# A nanobody interface with a DUF2500 family protein

The target was a DUF2500 family protein from Lachnospiraceae, possibly a single domain of it: MTICYIYVSFIISKIKKKEGKIMKLTMNANYLNRESKPGIKDPNKINYTVLFMQGTDTVTLYTTEQVFNNLEIVPPMTECKVSLDYNSQYRSLRLMDVQPIKK

The starting binder was a nanobody (VHH) of 118 residues: EVQLVESGGGLVQAGGSLRLSCAASGSDLSDSNNRWYRQAPGKQRELVASIWTNGVALYVDSVKGRFTISRDNAENTLYLQMNSLKPEDTAVYYCWDFDPKYTYKSYWGQGTQVTVSS

Folding the sequences together gives this model.
């Protein structure tokens, strides 16, 4: 498991309301896998992550429960349009939507 | 305020068909990710079908080829056409609406009962 878990909590999303430093980004990438795990610092919070691939490169992104659950039906290796929020203050990416691409 | 109202459920014999409707107000479904879920007695709620804003539709294996998810933009209504129904399709069916662009909020309908007799 290529594992650089970037720990991002819901507390950070509440702080973001004040700062207005969100850049909206998109990319095309192949969906590989998703995981849910208890948080390292707070085991009562569930962290949702999704793994994508572009060529030989991979990235693991934190997301919401809603986006995580929406991926249940998406087969591995499906090409998707991936919507991200980039927070420049924390230098972090958050997955906001995944849309399978019609062939 | 978003409201979702399912209809079209009922009792049908195995092999029959039903069309479920989910009328939305307060949300434009053409800008939504939408799903149908179902919950059989004593079981967890499970995903049945999803449709994204671009119109791509995906289905769980157990319903592929039998069920079709669609939207009618003029009526702001989500549909599930269910053909070749089986007793194991018996469940309460729920529509689900999610705004992936602006609010990032989701909403559930109240559900409609589908009962398939053998």
């Amino acid at each position: 498991m290529t594992i650089c878990y970037i720990y991002v909590s819901f507390i950070i999303s509440k702080i973001k309301k004040k700062e207005g430093k969100i850049m909206k980004l998109t990319m095309n990438a192949n969906y590989l896998n998703r995981e849910s795990k208890p948080g390292i610092k707070d085991p009562n919070k569930i962290n949702y992550t999704v793994l994508f691939m572009q060529g030989t490169d991979t990235v693991t992104l934190y997301t919401t429960e809603q986006v995580f659950n929406n991926l249940e039906i998406v087969p591995p290796m499906t090409e998707c349009k991936v919507s991200l929020d980039y927070n420049s203050q924390y230098r972090s990416l958050r997955l906001m939507d995944v849309q399978p691409i019609k062939k | 305020e978003v409201q979702l109202v399912e209809s079209g459920g009922g009792l049908v014999q195995a092999g029959g068909s039903l069309r479920l409707s989910c009328a939305a107000s307060g949300s434009d479904l053409s800008d939504s990710n939408n799903r149908w879920y179902r919950q059989a007695p004593g079981k967890q709620r499970e995903l049945v079908a999803s449709i994204w804003t671009n119109g791509v539709a995906l289905y769980v294996d157990s319903v592929k080829g039998r069920f079709t998810i669609s939207r009618d933009n003029a009526e702001n209504t989500l549909y599930l056409q269910m053909n070749s129904l089986k007793p194991e399709d018996t469940a309460v069916y729920y529509c689900w609406d999610f705004d992936p662009k602006y609010t990032y909020k989701s909403y559930w309908g109240q559900g409609t009962q589908v009962t398939v007799s053998s």

The site combined a helical region of the target (Gln66, Asn70), a loop (Ile73, Val74) and a strand running from Met96 to Pro100. The nanobody's CDR2 lay across the loop and the end of the strand, CDR1 reached the target's Asn70 and Asp97, and CDR3 met its Lys24, Gln66, Met96 and Asp97. Nanobody residues are numbered sequentially, without an antibody numbering scheme.

All structures and binding outcomes here were predicted by computer, not measured. Each round mutated the baseline, the best design up to that point, and was compared with it.

## The CDR2 and CDR3 loops

Round 1 put asparagine in place of the binder's Thr53 and leucine in place of Tyr104. Once both were in the sequence, predicted affinity was lower. Asn53 preserved a hydrogen bond to the target's Gln99. Tyr104, however, had hydrogen bonded to the target's Lys24 and rested against Met96, whereas leucine made no stable contact. The shorter side chain was the likelier cause, and neither mutation was kept.

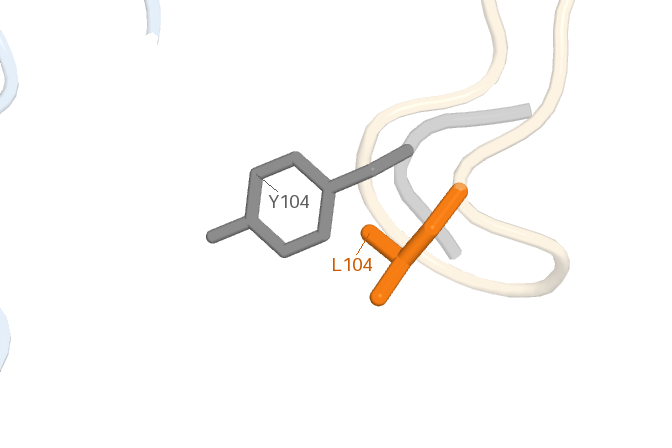
Leucine (new side chain, orange) in place of Tyr104 (old, gray), with the old binder laid onto the new pose; target residues, blue in other close-ups, are too distant to be drawn. In every panel, a dashed line is a polar contact in that particular model; the discussion ignores those that don't recur across predictions.

Round 2 placed asparagine at the binder's Phe98. Modeling suggested that the binder roughly retained its affinity. The amide stayed against the target's Gln66 and added a hydrogen bond to it, while the binder's Tyr104 lost its bond to Lys24. A neutral polar group thus seemed acceptable beside the helix but offered no net gain, so Phe98 stayed.

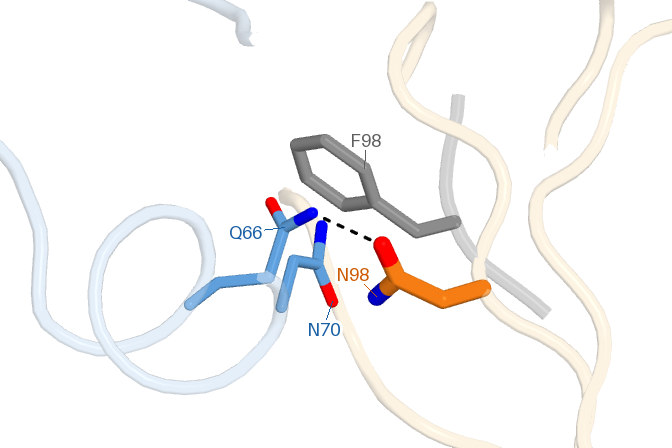
Asparagine in place of Phe98, with the target's Gln66 and Asn70.

Round 3 combined histidine in place of the binder's Trp52 with valine in place of Tyr59. Predicted binding went down sharply, and the complex could not be modeled reliably. Trp52 had spanned the target's Asn70, Ile73, Val74, Gln99 and Pro100 and hydrogen bonded to the backbone of Val98, while Tyr59 had only grazed Ile73. Histidine probably could not cover so broad a patch, although valine may have contributed. The pair was discarded.

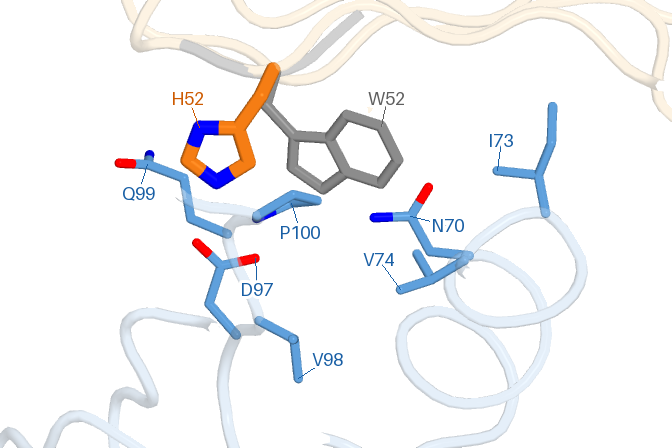
Histidine in place of Trp52, laid onto the earlier pose, with target residues including Ile73, Val74, Gln99 and Pro100.

Round 4 introduced tryptophan in place of the binder's Val56 and phenylalanine in place of Tyr104. With these in the sequence, expected affinity was much lower, again without a trustworthy binding arrangement. Val56 had fitted against the target's Pro100 and Lys102, where an indole ring might be too bulky, and phenylalanine lacked the hydroxyl that could bond to Lys24. Either could have been responsible, and the baseline stood.

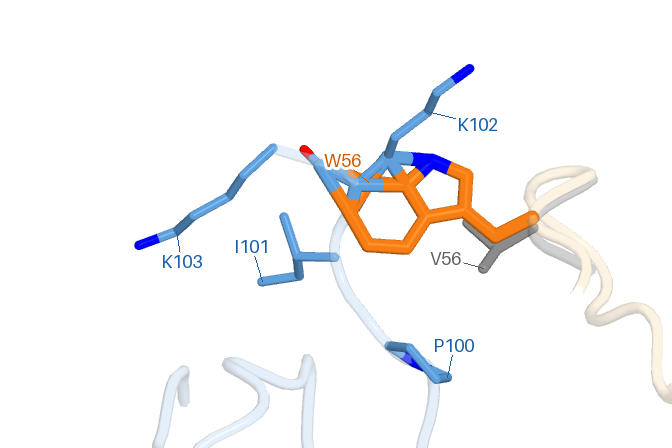
Tryptophan in place of Val56, with the target's Pro100, Ile101, Lys102 and Lys103.

Round 5 put tyrosine in place of the binder's Phe98 and glutamine in place of Lys101. Modeling suggested that the binder gained affinity, and the pair entered the baseline. Tyr98 lay against the target's Gln66 as phenylalanine had, while Gln101 brushed the target's Lys24, where lysine had made no lasting contact. A hydroxyl may suit the polar helix, and removing a positive charge near Lys24 may have helped, but these small contact changes did not settle the cause.

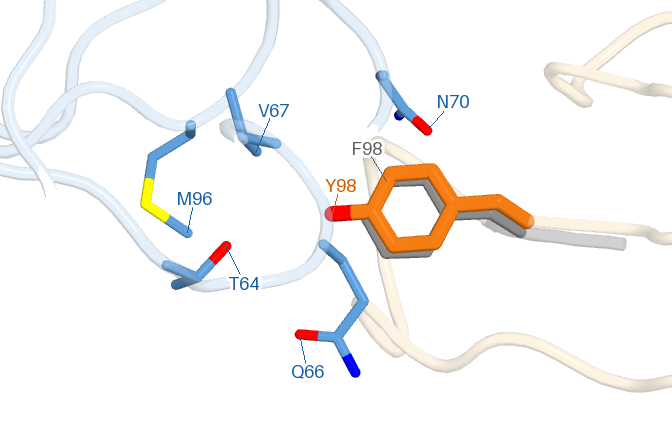
Tyrosine in place of Phe98, with target residues including Gln66, Val67, Asn70 and Met96.

## CDR1, the end of CDR2 and the base of CDR3

Round 6 paired threonine in place of the binder's Asn33 with methionine in place of Leu58. Predicted binding went up, and both were carried forward. Position 33 exchanged a hydrogen bond to the target's Asp97 for one to Gln99, which also bonded to the backbone of the binder's Thr53. Methionine kept leucine's contacts with the target's Ile73 and Val74 and extended to Pro75 and Pro100, as a long, flexible side chain can on an uneven nonpolar surface. Together these gains apparently outweighed losses that included Trp52's contacts with the target's Ile73 and Val98.

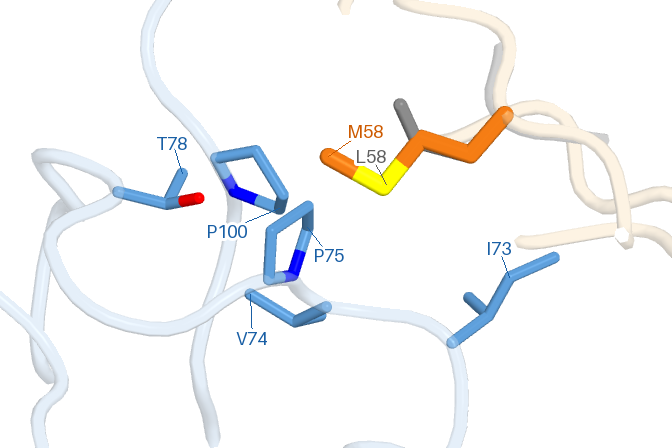
Methionine in place of Leu58, with the target's Ile73, Val74, Pro75, Thr78 and Pro100.

Round 7 placed histidine at the binder's Tyr59 and glycine at Ser106. Once they were present, computed affinity was lower. Histidine skimmed the target's Ile73 just as tyrosine had, and glycine gave up a faint contact with Gln66. Elsewhere, Trp52 recovered its earlier contacts but Thr33 lost its bond to the target's Gln99. Added flexibility from glycine might have shifted the fit, and the pair was dropped.

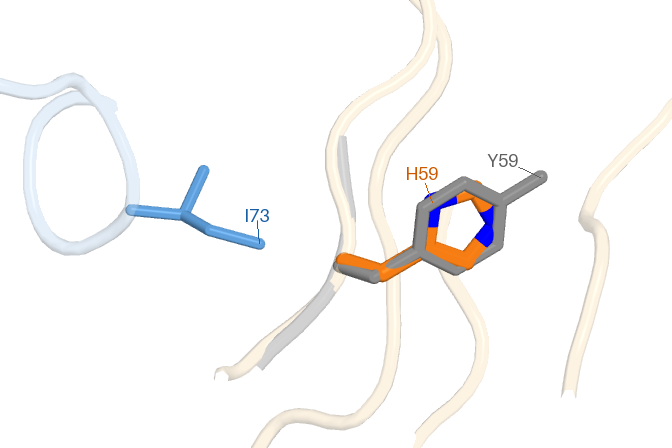
Histidine in place of Tyr59, with the target's Ile73.

Round 8 used valine in place of the binder's Tyr59 and aspartate in place of Tyr98. Modeling suggested a large loss of affinity, and neither was retained. Val59 remained marginal to the target's Ile73. Asp98 formed hydrogen bonds to the target's Gln66 and Asn70, but Thr33 again lost Gln99. Since neutral asparagine had been tolerated at position 98, the cost of shielding a charge from water was one plausible explanation. An effect of valine could not be excluded.

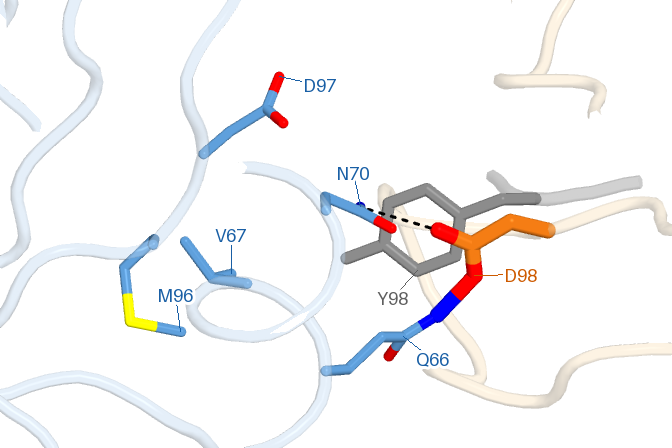
Aspartate in place of Tyr98, with target residues including Gln66, Asn70 and Asp97.

## The surface around the target's Met96

Round 9 tested alanine in place of the binder's Tyr104 alone. Predicted binding fell steeply, so tyrosine stayed. In this baseline the ring rested against the target's Met96 without the earlier bond to Lys24. Alanine lost that contact and no other interaction changed, which suggested that a large side chain was needed to cover the methionine.

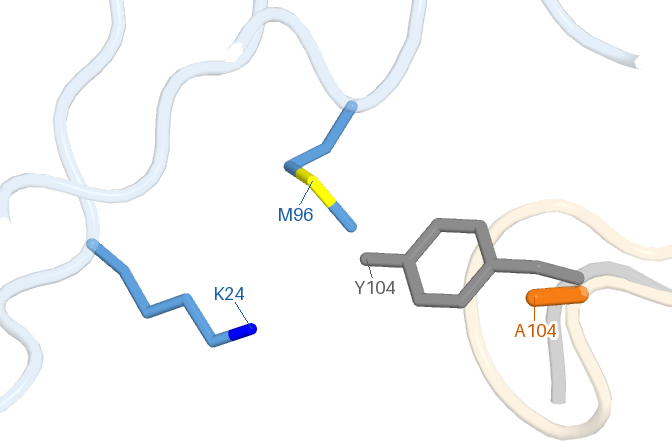
Alanine in place of Tyr104, with the target's Lys24 and Met96.

Round 10 put tryptophan in place of the binder's Tyr59 and arginine in place of Tyr104. With both in the sequence, modeled affinity was lower. Trp59 hardly met the target's Ile73, and the binder's Ser50 lost contact with that residue. Arginine still reached the target's Met96 and formed a salt bridge with Asp85, but it brought a positive charge close to Lys24. Repulsion may have offset the salt bridge, and the baseline was unchanged.

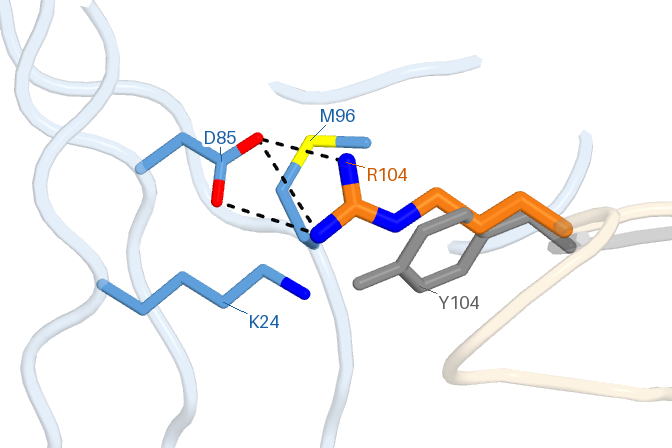
Arginine in place of Tyr104, with the target's Lys24, Asp85 and Met96.

## Residues facing the target's helix and strand

Round 11 placed serine at the binder's Arg35. Modeling suggested that affinity was about the same. Arginine had leaned on the target's Asn70 and hydrogen bonded to its backbone. Serine also bonded to Asn70, while the binder's Trp52 gained contacts with Asn70, Ile73 and Val98, perhaps compensating for the lost bulk. Without a clear gain, Arg35 remained.

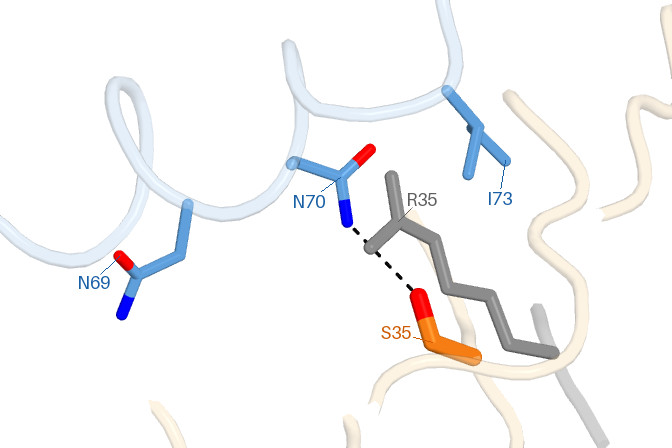
Serine in place of Arg35, with the target's Asn69, Asn70 and Ile73.

Round 12 restored two of the binder's starting residues, asparagine in place of Thr33 and phenylalanine in place of Tyr98. Predicted binding went down markedly. Asn33 returned from the target's Gln99 to Asp97, and the Thr53 backbone lost its bond to Gln99. Phe98 still lay against the target's Gln66. At least one of Thr33 and Tyr98 therefore seemed important, and both were preserved.

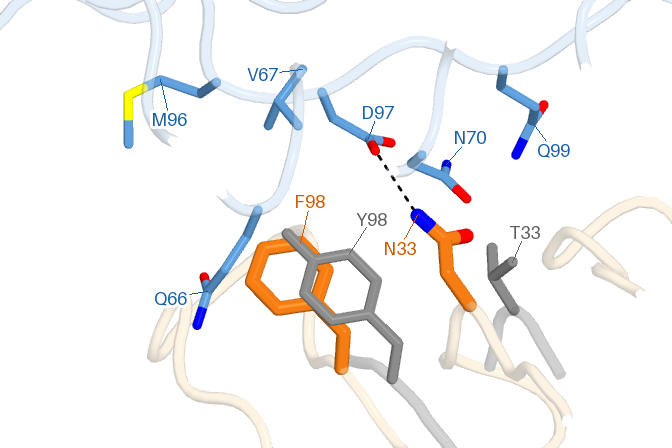
Phenylalanine in place of Tyr98 and asparagine in place of Thr33, with target residues including Gln66, Asp97 and Gln99.

## CDR2 and its neighbors

Round 13 introduced methionine in place of the binder's Trp52. Once it was in the sequence, expected affinity was far lower and the binder's placement was uncertain. The indole had covered the target's Val74, Gln99 and Pro100. Taken with the histidine variant, this result implied that the site needed a broad, rigid ring, for which hydrophobicity alone was no substitute. Trp52 was kept.

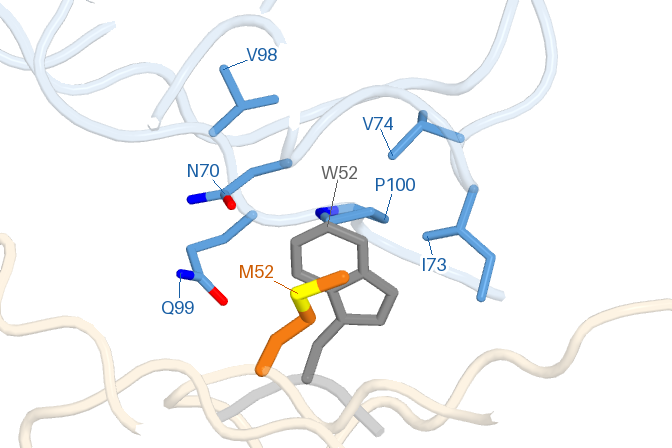
Methionine in place of Trp52, with target residues including Val74, Gln99 and Pro100.

Round 14 put glycine in place of the binder's Ser50. Modeling suggested that the binder lost much of its affinity, and serine stayed. Contact with the target's Ile73 faded and Thr33 lost its bond to Gln99. The Ile73 contact had also vanished in round 11 without penalty, so it hardly explained the result. Glycine may instead have loosened the support for CDR2.

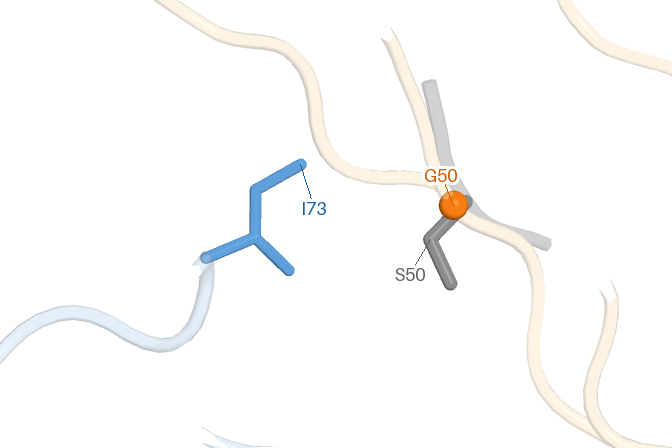
Glycine in place of Ser50, with the target's Ile73.

Round 15 combined phenylalanine in place of the binder's Ser50 with histidine in place of Tyr98. Predicted binding dropped sharply, and both were rejected. Phe50 reached the target's Asn70 as well as Ile73, and His98 stayed against Gln66. However, the binder's Arg35 traded its packing and backbone bond at Asn70 for a different hydrogen bond there, and Thr33 lost Gln99. The phenyl ring may have crowded its neighbors, though histidine's share was unknown.

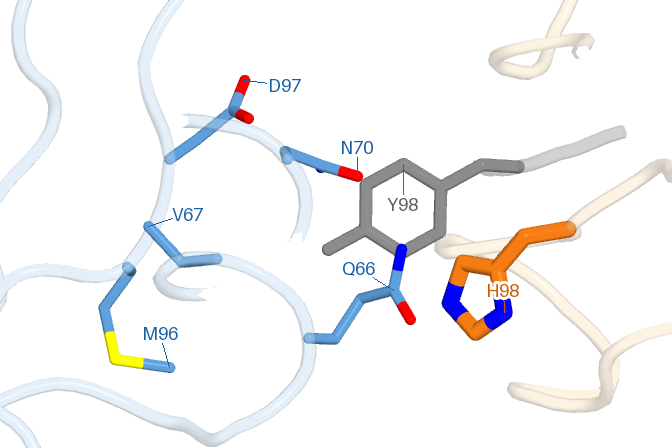
Histidine in place of Tyr98, with target residues including Gln66, Asn70 and Met96.

Round 16 placed tyrosine at the binder's Asn54. With this mutation, predicted affinity was higher, and it joined the baseline. Position 54 had hydrogen bonded to the backbone of the target's Pro100 and, through its own backbone, to Lys102. Tyrosine instead lay against the target's Lys81, Gln99 and Ile101, while the binder's Thr53 and Val56 gained packing with Gln99 and Ile101, respectively. Covering isoleucine and the aliphatic parts of lysine and glutamine was apparently worth more than the lost bonds.

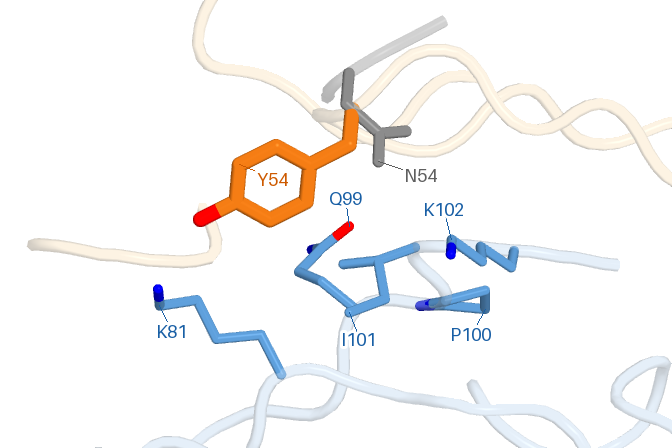
Tyrosine in place of Asn54, with the target's Lys81, Gln99, Pro100, Ile101 and Lys102.

## The assembled interface

The best design came from round 16 and carried Thr33, Tyr54, Met58, Tyr98 and Gln101. It was predicted to bind far better than the starting nanobody, with a confidently modeled interface.

Its sequence was: EVQLVESGGGLVQAGGSLRLSCAASGSDLSDSTNRWYRQAPGKQRELVASIWTYGVAMYVDSVKGRFTISRDNAENTLYLQMNSLKPEDTAVYYCWDYDPQYTYKSYWGQGTQVTVSS

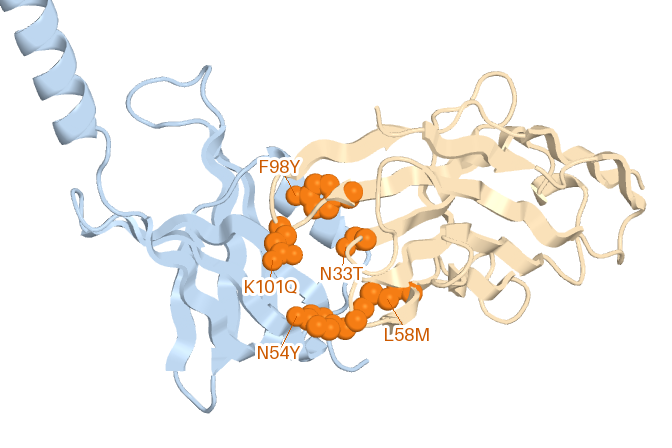
The whole final complex, with the target pale blue, the binder pale orange and the side chains that differ from the start as orange spheres.

## What the target wants from a binder

The predictions favored broad coverage of the target's surface from Ile73 to Pro75 and from Gln99 to Ile101. CDR2 supplied it with tryptophan at 52, tyrosine at 54, a compact valine at 56 and a flexible methionine at 58. They also favored hydrogen bonds from the binder's Thr33 and Thr53 to the target's Gln99, since every variant seen to lose the Thr33 bond fared worse.

In CDR3, the preferred residues were tyrosine at 104 over the target's Met96 and tyrosine at 98 against its Gln66, the latter adopted together with a neutral Gln101. Position 35 accepted either arginine or serine as a hydrogen-bonding partner for the target's Asn70.

The clearest mutations to avoid were methionine at the binder's position 52, alanine at 104 and glycine at 50. Paired mutations also cautioned against bulk at 50 or 56, a negative charge at 98 and a positive charge near the target's Lys24. New hydrogen bonds or salt bridges did not by themselves ensure stronger predicted binding.